Nanobody edits at the active-site tryptophan of a thioredoxin domain

A tryptophan sat at the centre of this site, just ahead of the paired cysteines typical of the thioredoxin fold. The target was a thioredoxin domain-containing protein from leotiomyceta, possibly a single domain of it, and the binder was a nanobody. All structures and binding outcomes here were computed, and none was measured.

Target sequence: MLTAALSVRRPDDFHTYQLLSSSARTPLITLWTTSWCGTCRVVAPLIRSIVESGVGEAEGGVAYCTVEFDAPDVMGGGLGMTYMISSIPTLLSFDNQEAQIQTKVHDAKKLADRAFLEEWIRTEARRHGQRGGGGSGGVFGGLFGGFK

Starting nanobody: QVQLVESGGGLVQAGDSLRLSCAASGRTSDIMVSAWFRQAPGKEREFVAAITRLDGRTYYADSVRGRFTISKDNAKNTVNLRMNSLKSEDTAIYYCAAVGHLNLDLISTPDNYDYWGQGTQVTVSS

Structure prediction before any mutation:
Amino acid sequence: MLTAALSVRRPDDFHTYQLLSSSARTPLITLWTTSWCGTCRVVAPLIRSIVESGVGEAEGGVAYCTVEFDAPDVMGGGLGMTYMISSIPTLLSFDNQEAQIQTKVHDAKKLADRAFLEEWIRTEARRHGQRGGGGSGGVFGGLFGGFK
Amino acid sequence: QVQLVESGGGLVQAGDSLRLSCAASGRTSDIMVSAWFRQAPGKEREFVAAITRLDGRTYYADSVRGRFTISKDNAKNTVNLRMNSLKSEDTAIYYCAAVGHLNLDLISTPDNYDYWGQGTQVTVSS
Repeated sequence: MLTAALSVRRPDDFHTYQLLSSSARTPLITLWTTSWCGTCRVVAPLIRSIVESGVGEAEGGVAYCTVEFDAPDVMGGGLGMTYMISSIPTLLSFDNQEAQIQTKVHDAKKLADRAFLEEWIRTEARRHGQRGGGGSGGVFGGLFGGFK
Repeated sequence: QVQLVESGGGLVQAGDSLRLSCAASGRTSDIMVSAWFRQAPGKEREFVAAITRLDGRTYYADSVRGRFTISKDNAKNTVNLRMNSLKSEDTAIYYCAAVGHLNLDLISTPDNYDYWGQGTQVTVSS
């Protein structure tokens, strides 16, 4: 899992991660943050800890990134408006590059609840239930074009 | 983590103006929303105004819109409430509040706020 290296500050990076996620048939979960958000200081490391511990791998795995809502290119590129991000922090999943609005989480109490986050991540990981011949042996882990 | 201290309360006459200040200390970089609430004797705590850090948008209870102005002084780490055209109904203890997330659905809800000051009394006589 490359959680710390996947901090989106530019729309081009966001689109690249979307393409990688869809090619791997692995949902991309995104945490929308700002540099001066006190609740994000609790939520971001909690989600990273859960993902790094392997939660969701049995269900198909997830890719994870943070999006810096207050980065100039993110604000100027309109990503927050495109995905209707009206709360900080917000947790939003993308499956095959489509935003999963119905499971979007912006309730600070839920975002700080480890048990809730673990089940949410497992649920999102199941979105790619069928991978054909690829992806099931490791999220972004090099089984592109493999069996399954 | 964050401490908030209100100042500027006092006794004034109806029609007067008053300015409240809320000084923030500690990990003030954690604050995304600052707000003022008030509580009159025997009543529930009532939302007055809020200001968001992201874009500086302001929100007001209908009872104070047009008379009160919330503002932020980033250099002094203070949030101010300028209260004009004060009425006896404005008599209350005024509380500064803050929280480290932005959720507009809960902006006027006291339980949304994690940090509170001790309160400052405002008394408006006729």

Numbering is sequential along each chain and follows no antibody scheme. At the start, binder M32, R53 and L54 lay against the tryptophan, target W36. Binder R27 and D30 met target R41, while CDR3 made hydrogen bonds to target G38, T39 and I88. Each mutant was built on the current lead, the best design up to that point, and compared with it. All edits were in the binder.

L102F, in CDR3, was predicted to boost binding. The leucine had formed a backbone hydrogen bond with target I88. Phenylalanine kept that bond and also rested against target S86, so its broader ring probably covered more of this loop. The mutant became the current lead.

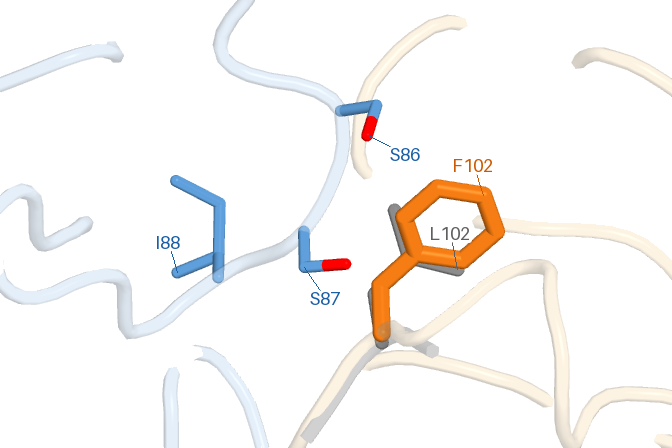
L102F beside target S86, S87 and I88, with the old side chain in gray, the new one in orange and target residues in blue. These views use one predicted model apiece and draw its polar contacts as dashes; only those that persist from model to model count as bonds in the text.

M32A+G100D was expected to reduce affinity sharply. M32 in CDR1 had nestled against target W36, C37 and I88, and G100 in CDR3 had hydrogen-bonded to the backbone of target G38 and T39. The mutant could not be placed reliably on the target, and this pair alone could not show which edit was responsible.

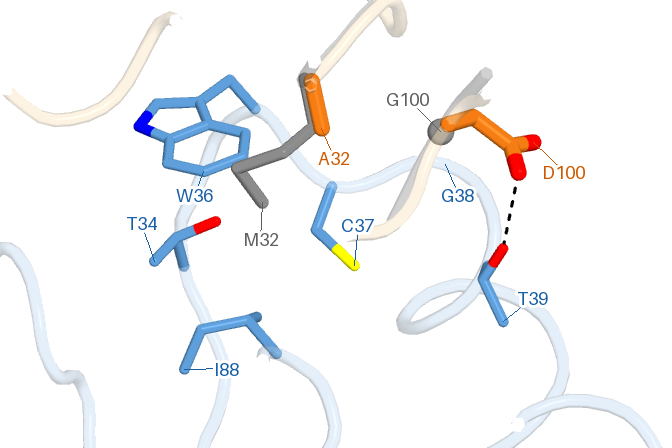
M32A+G100D with target W36, C37, G38, T39 and I88.

G100D alone was also predicted to diminish binding greatly, leaving no credible complex. Glycine has no side chain, which likely let the CDR3 backbone come close to target G38 and T39. Aspartate would bring bulk and charge into that narrow approach.

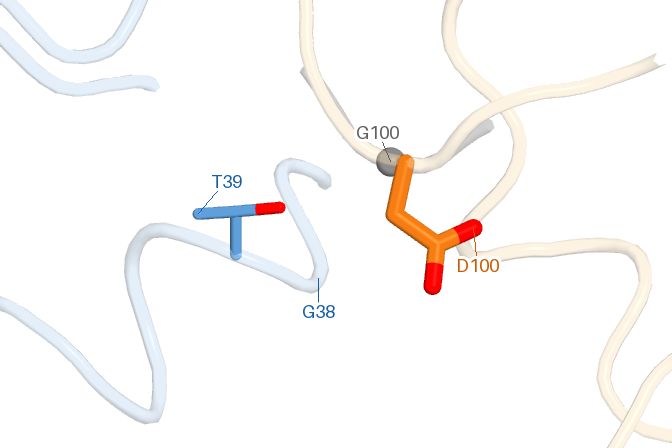
G100D next to target G38 and T39.

For L104Q+D105Y, a steep fall in affinity was expected. These CDR3 residues had only grazed the target, L104 at S86 and D105 at H106, yet the mutant had no dependable binding position. Such light contacts did not explain the loss, though a change in loop shape might.

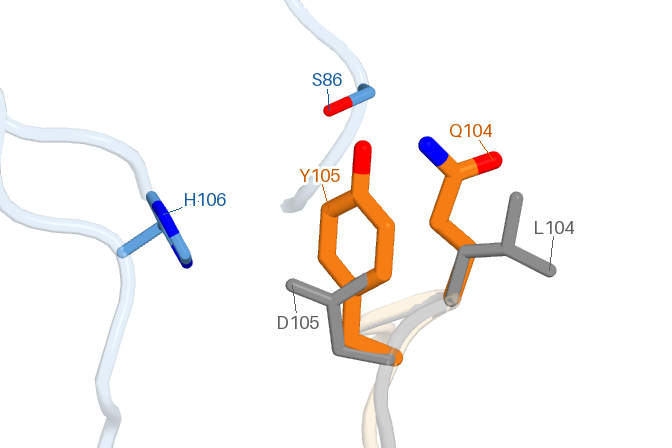
L104Q+D105Y near target S86 and H106.

S29L+F102W was predicted to diminish binding. In CDR1, leucine brushed target W36 just as serine had. Tryptophan kept the backbone bond to target I88 and spread across S86, S87 and I88, while binder L104 gained a backbone bond to S86. The added contacts did not account for the outcome, and neither edit could be singled out.

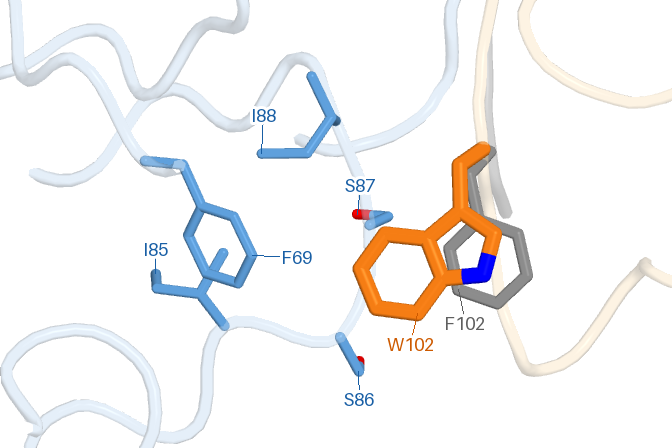
F102W among target F69, S86, S87 and I88.

With R27Y+N103H, expected affinity dropped heavily. R27 in CDR1 had lain against target R41 despite their shared positive charge. N103 in CDR3 had leaned on target S87 and hydrogen-bonded to the backbone of H106. No convincing complex emerged. A histidine ring may be unable to reproduce asparagine's bond, but that edit was not tested alone.

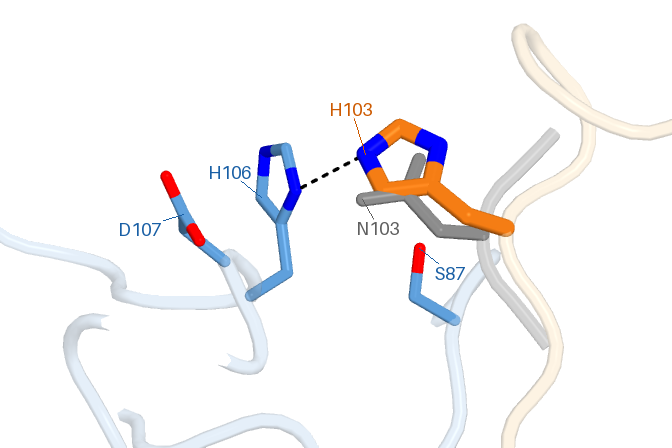
N103H near target S87, H106 and D107.

R53W+F102Y was predicted to diminish binding severely, and the binder's placement became uncertain. R53 in CDR2 had rested on target W36, as the flat end of arginine often does on aromatic rings, and F102 had held the loop at target S86 and I88. Either the bulky tryptophan or the added tyrosine hydroxyl could have disturbed the fit.

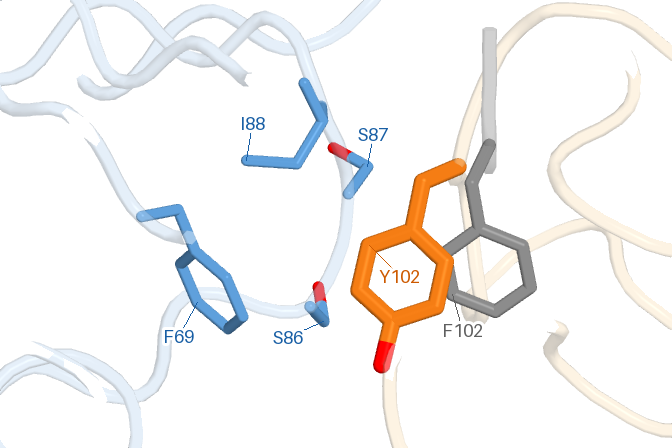
F102Y with target F69, S86, S87 and I88.

G100L was expected to reduce affinity by a wide margin. No reliable complex remained to show the backbone bonds to target G38 and T39. Since uncharged leucine fared as poorly as aspartate, lack of room looked a likelier cause than charge.

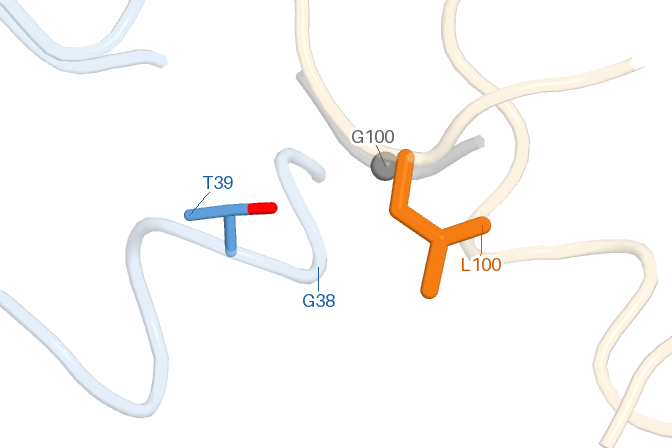
G100L next to target G38 and T39.

R27Y+L104Q was predicted to diminish binding, though less drastically. Tyrosine lost the arginine's contact with target R41, glutamine lost the leucine's faint touch on S86, and neither found a lasting partner. Both edits had appeared in more damaging pairs, which cast suspicion on their earlier companions, N103H and D105Y, without proving the case.

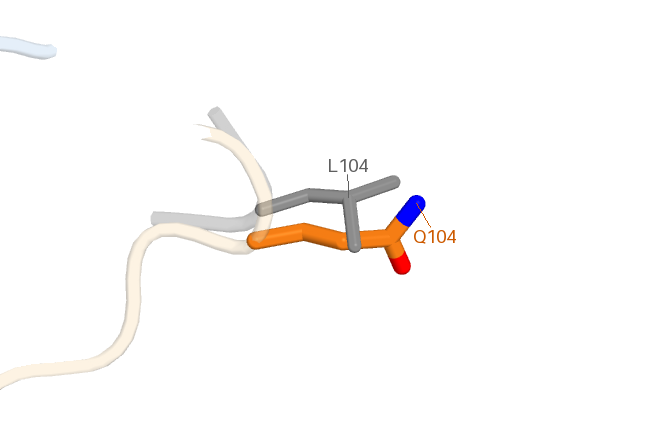
L104Q, with no target residue close enough to be drawn.

Expected affinity also fell with L104F. Like leucine, phenylalanine only skimmed target S86. The larger ring gained nothing at the interface, and the contacts offered no reason for the decline.

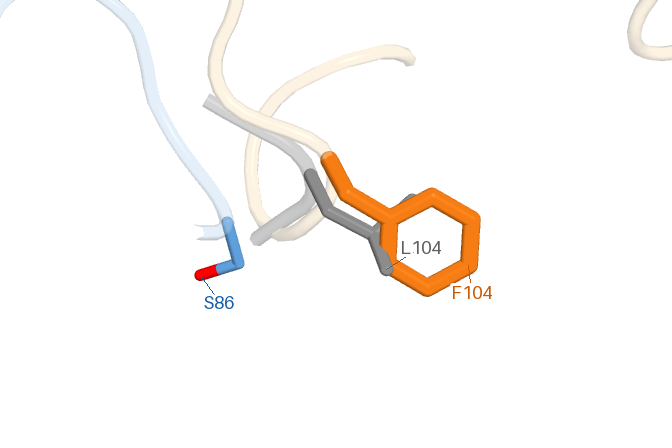
L104F beside target S86.

G100P was predicted to diminish binding drastically and gave no trustworthy complex. Proline restricts the backbone and lacks an amide hydrogen, so it was a poor substitute for a glycine bonded to target G38 and T39. Every replacement tried here was consistent with a need for a tiny, flexible residue.

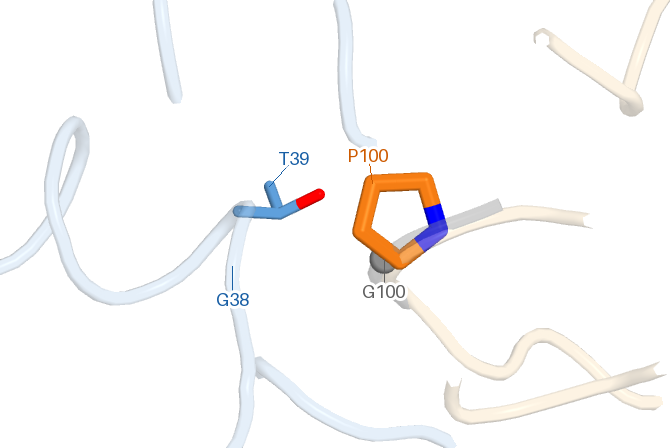
G100P next to target G38 and T39.

M32A on its own was expected to reduce affinity greatly. Alanine was too short to fill the methionine's place against target W36, C37 and I88, and the binder no longer settled in a clear position. The current lead apparently relied on that hydrophobic contact.

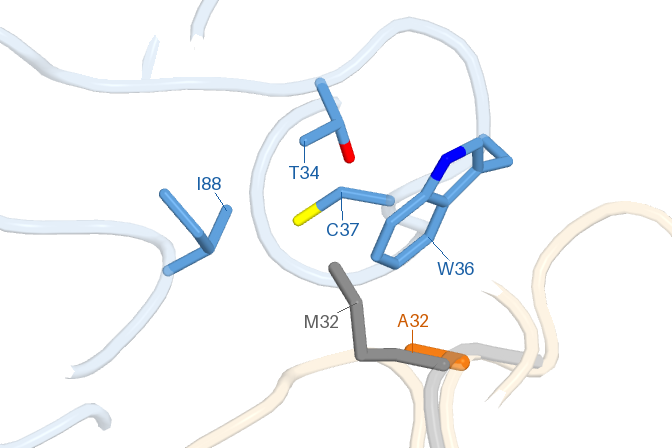
M32A facing target T34, W36, C37 and I88.

A large loss of binding was likewise predicted for M32E, again without a dependable complex. Glutamate has nearly the reach of methionine, but it would put a charge against the mostly nonpolar surface of target W36, C37 and I88, probably at a high cost in lost hydration.

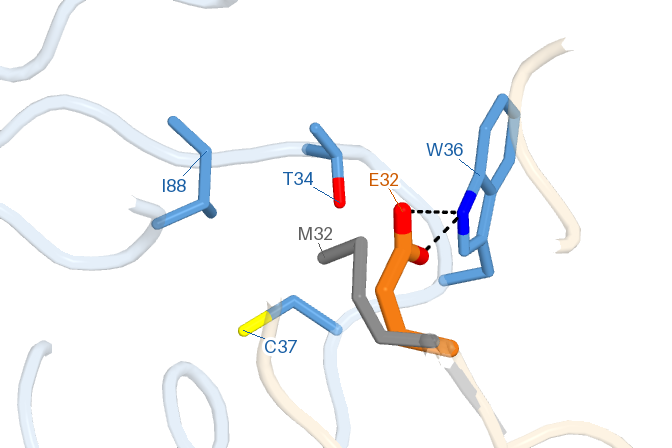
M32E facing target T34, W36, C37 and I88.

S29M+L54F was expected to enhance affinity. Where S29 had just brushed target W36, methionine lay against it and formed a backbone hydrogen bond with C37. In CDR2, L54 had contacted target F69 in the current lead, whereas phenylalanine reached T34, W36, F69 and D70, a plausible home for a ring between aromatic neighbours. Both edits added contacts, so the credit could not be divided. This mutant became the current lead, carrying L102F with it.

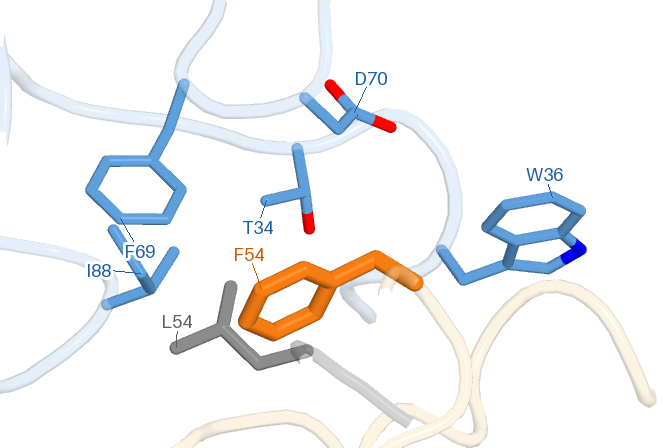
L54F among target T34, W36, F69, D70 and I88.

M32A, tried again on this background, was predicted to boost binding. Methionine had contacted target T34, W36, C37 and I88, and alanine kept only a light touch on W36 and C37. Elsewhere, binder M29 gained contact with target S35, framework N74 with W36, and F102 with I88. With M29 and F54 now holding the tryptophan, removing bulk may have let the surrounding residues settle closer. The edit that had been so costly earlier was kept in the current lead.

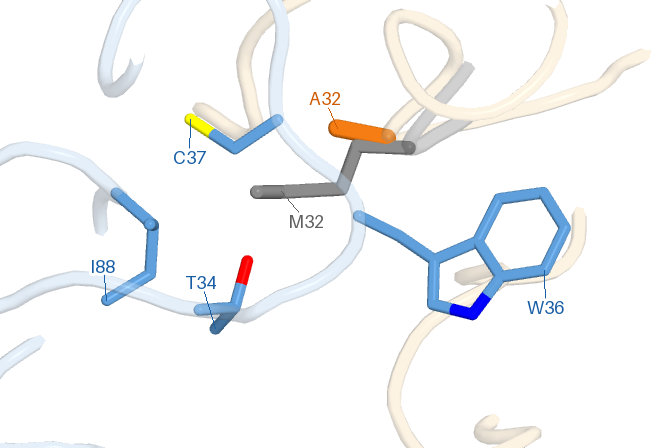
M32A with target T34, W36, C37 and I88.

D30F was expected to reduce affinity steeply. This CDR1 aspartate had formed a salt bridge with target R41 and sat against G38, bonding to its backbone. Phenylalanine could not pair with the positive charge and may have crowded the glycine, and no credible complex was obtained.

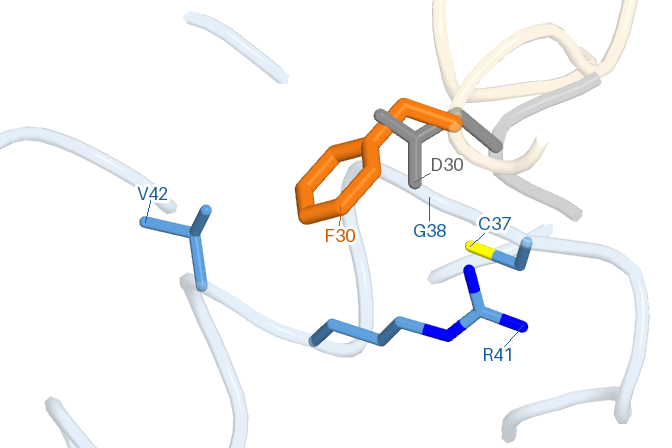
D30F near target C37, G38, R41 and V42.

R27L was predicted to diminish binding greatly. Leucine removed the like-charge pairing with target R41 but made no lasting contact of its own, and a new contact between binder H101 and target T39 did not compensate. Arginines can stack despite their charges, which may explain why neither leucine nor, earlier, tyrosine took over this contact.

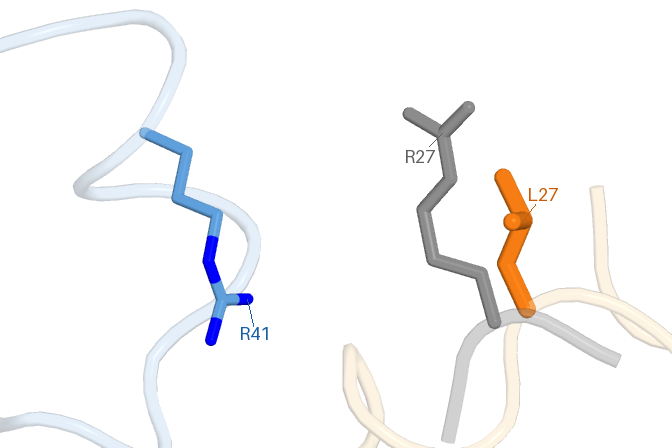
R27L near target R41.

For F54Q, a major drop in affinity was expected, and the binder could not be positioned with confidence. The ring had lain against target T34, W36, F69 and D70. Polar, flexible glutamine probably could not cover this aromatic patch as phenylalanine, or even the original leucine, had done.

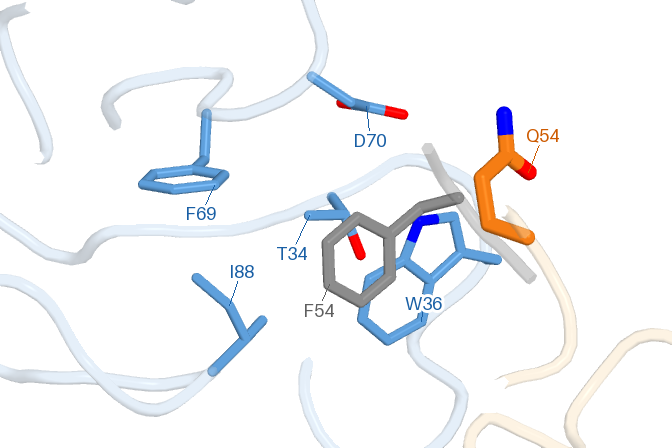
F54Q among target T34, W36, F69, D70 and I88.

The best design overall was S29M+M32A+L54F+L102F. It was predicted to bind far more strongly than the starting nanobody, and its interface was modelled with confidence.

Final nanobody: QVQLVESGGGLVQAGDSLRLSCAASGRTMDIAVSAWFRQAPGKEREFVAAITRFDGRTYYADSVRGRFTISKDNAKNTVNLRMNSLKSEDTAIYYCAAVGHFNLDLISTPDNYDYWGQGTQVTVSS

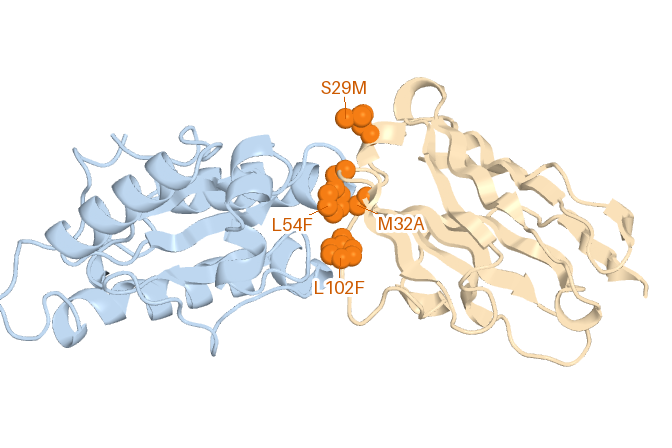
The whole final complex, with the target in pale blue, the binder in pale orange and side chains that differ from the start as orange spheres.

Taken together, the predictions favored surrounding target W36 with binder M29, R53 and F54, with the ring at 54 also reaching target F69. Binder position 32 depended on its neighbours: methionine was preferred until M29 and F54 were present, and alanine afterwards. At target R41, the preferred partners were an aspartate at binder position 30 for the salt bridge and an arginine at 27, despite the like charge. In CDR3, the predictions favored glycine at 100 for backbone bonds to target G38 and T39, and phenylalanine at 102 along target S86, S87 and I88, followed by the original N103 and L104.

The changes to avoid were a side chain at binder position 100, a negative charge at 32, a polar residue at 54, hydrophobic replacements at 27 or 30, and phenylalanine at 104. Tryptophan and tyrosine at 102 appeared only in pairs predicted to diminish binding, so the evidence against them was less direct.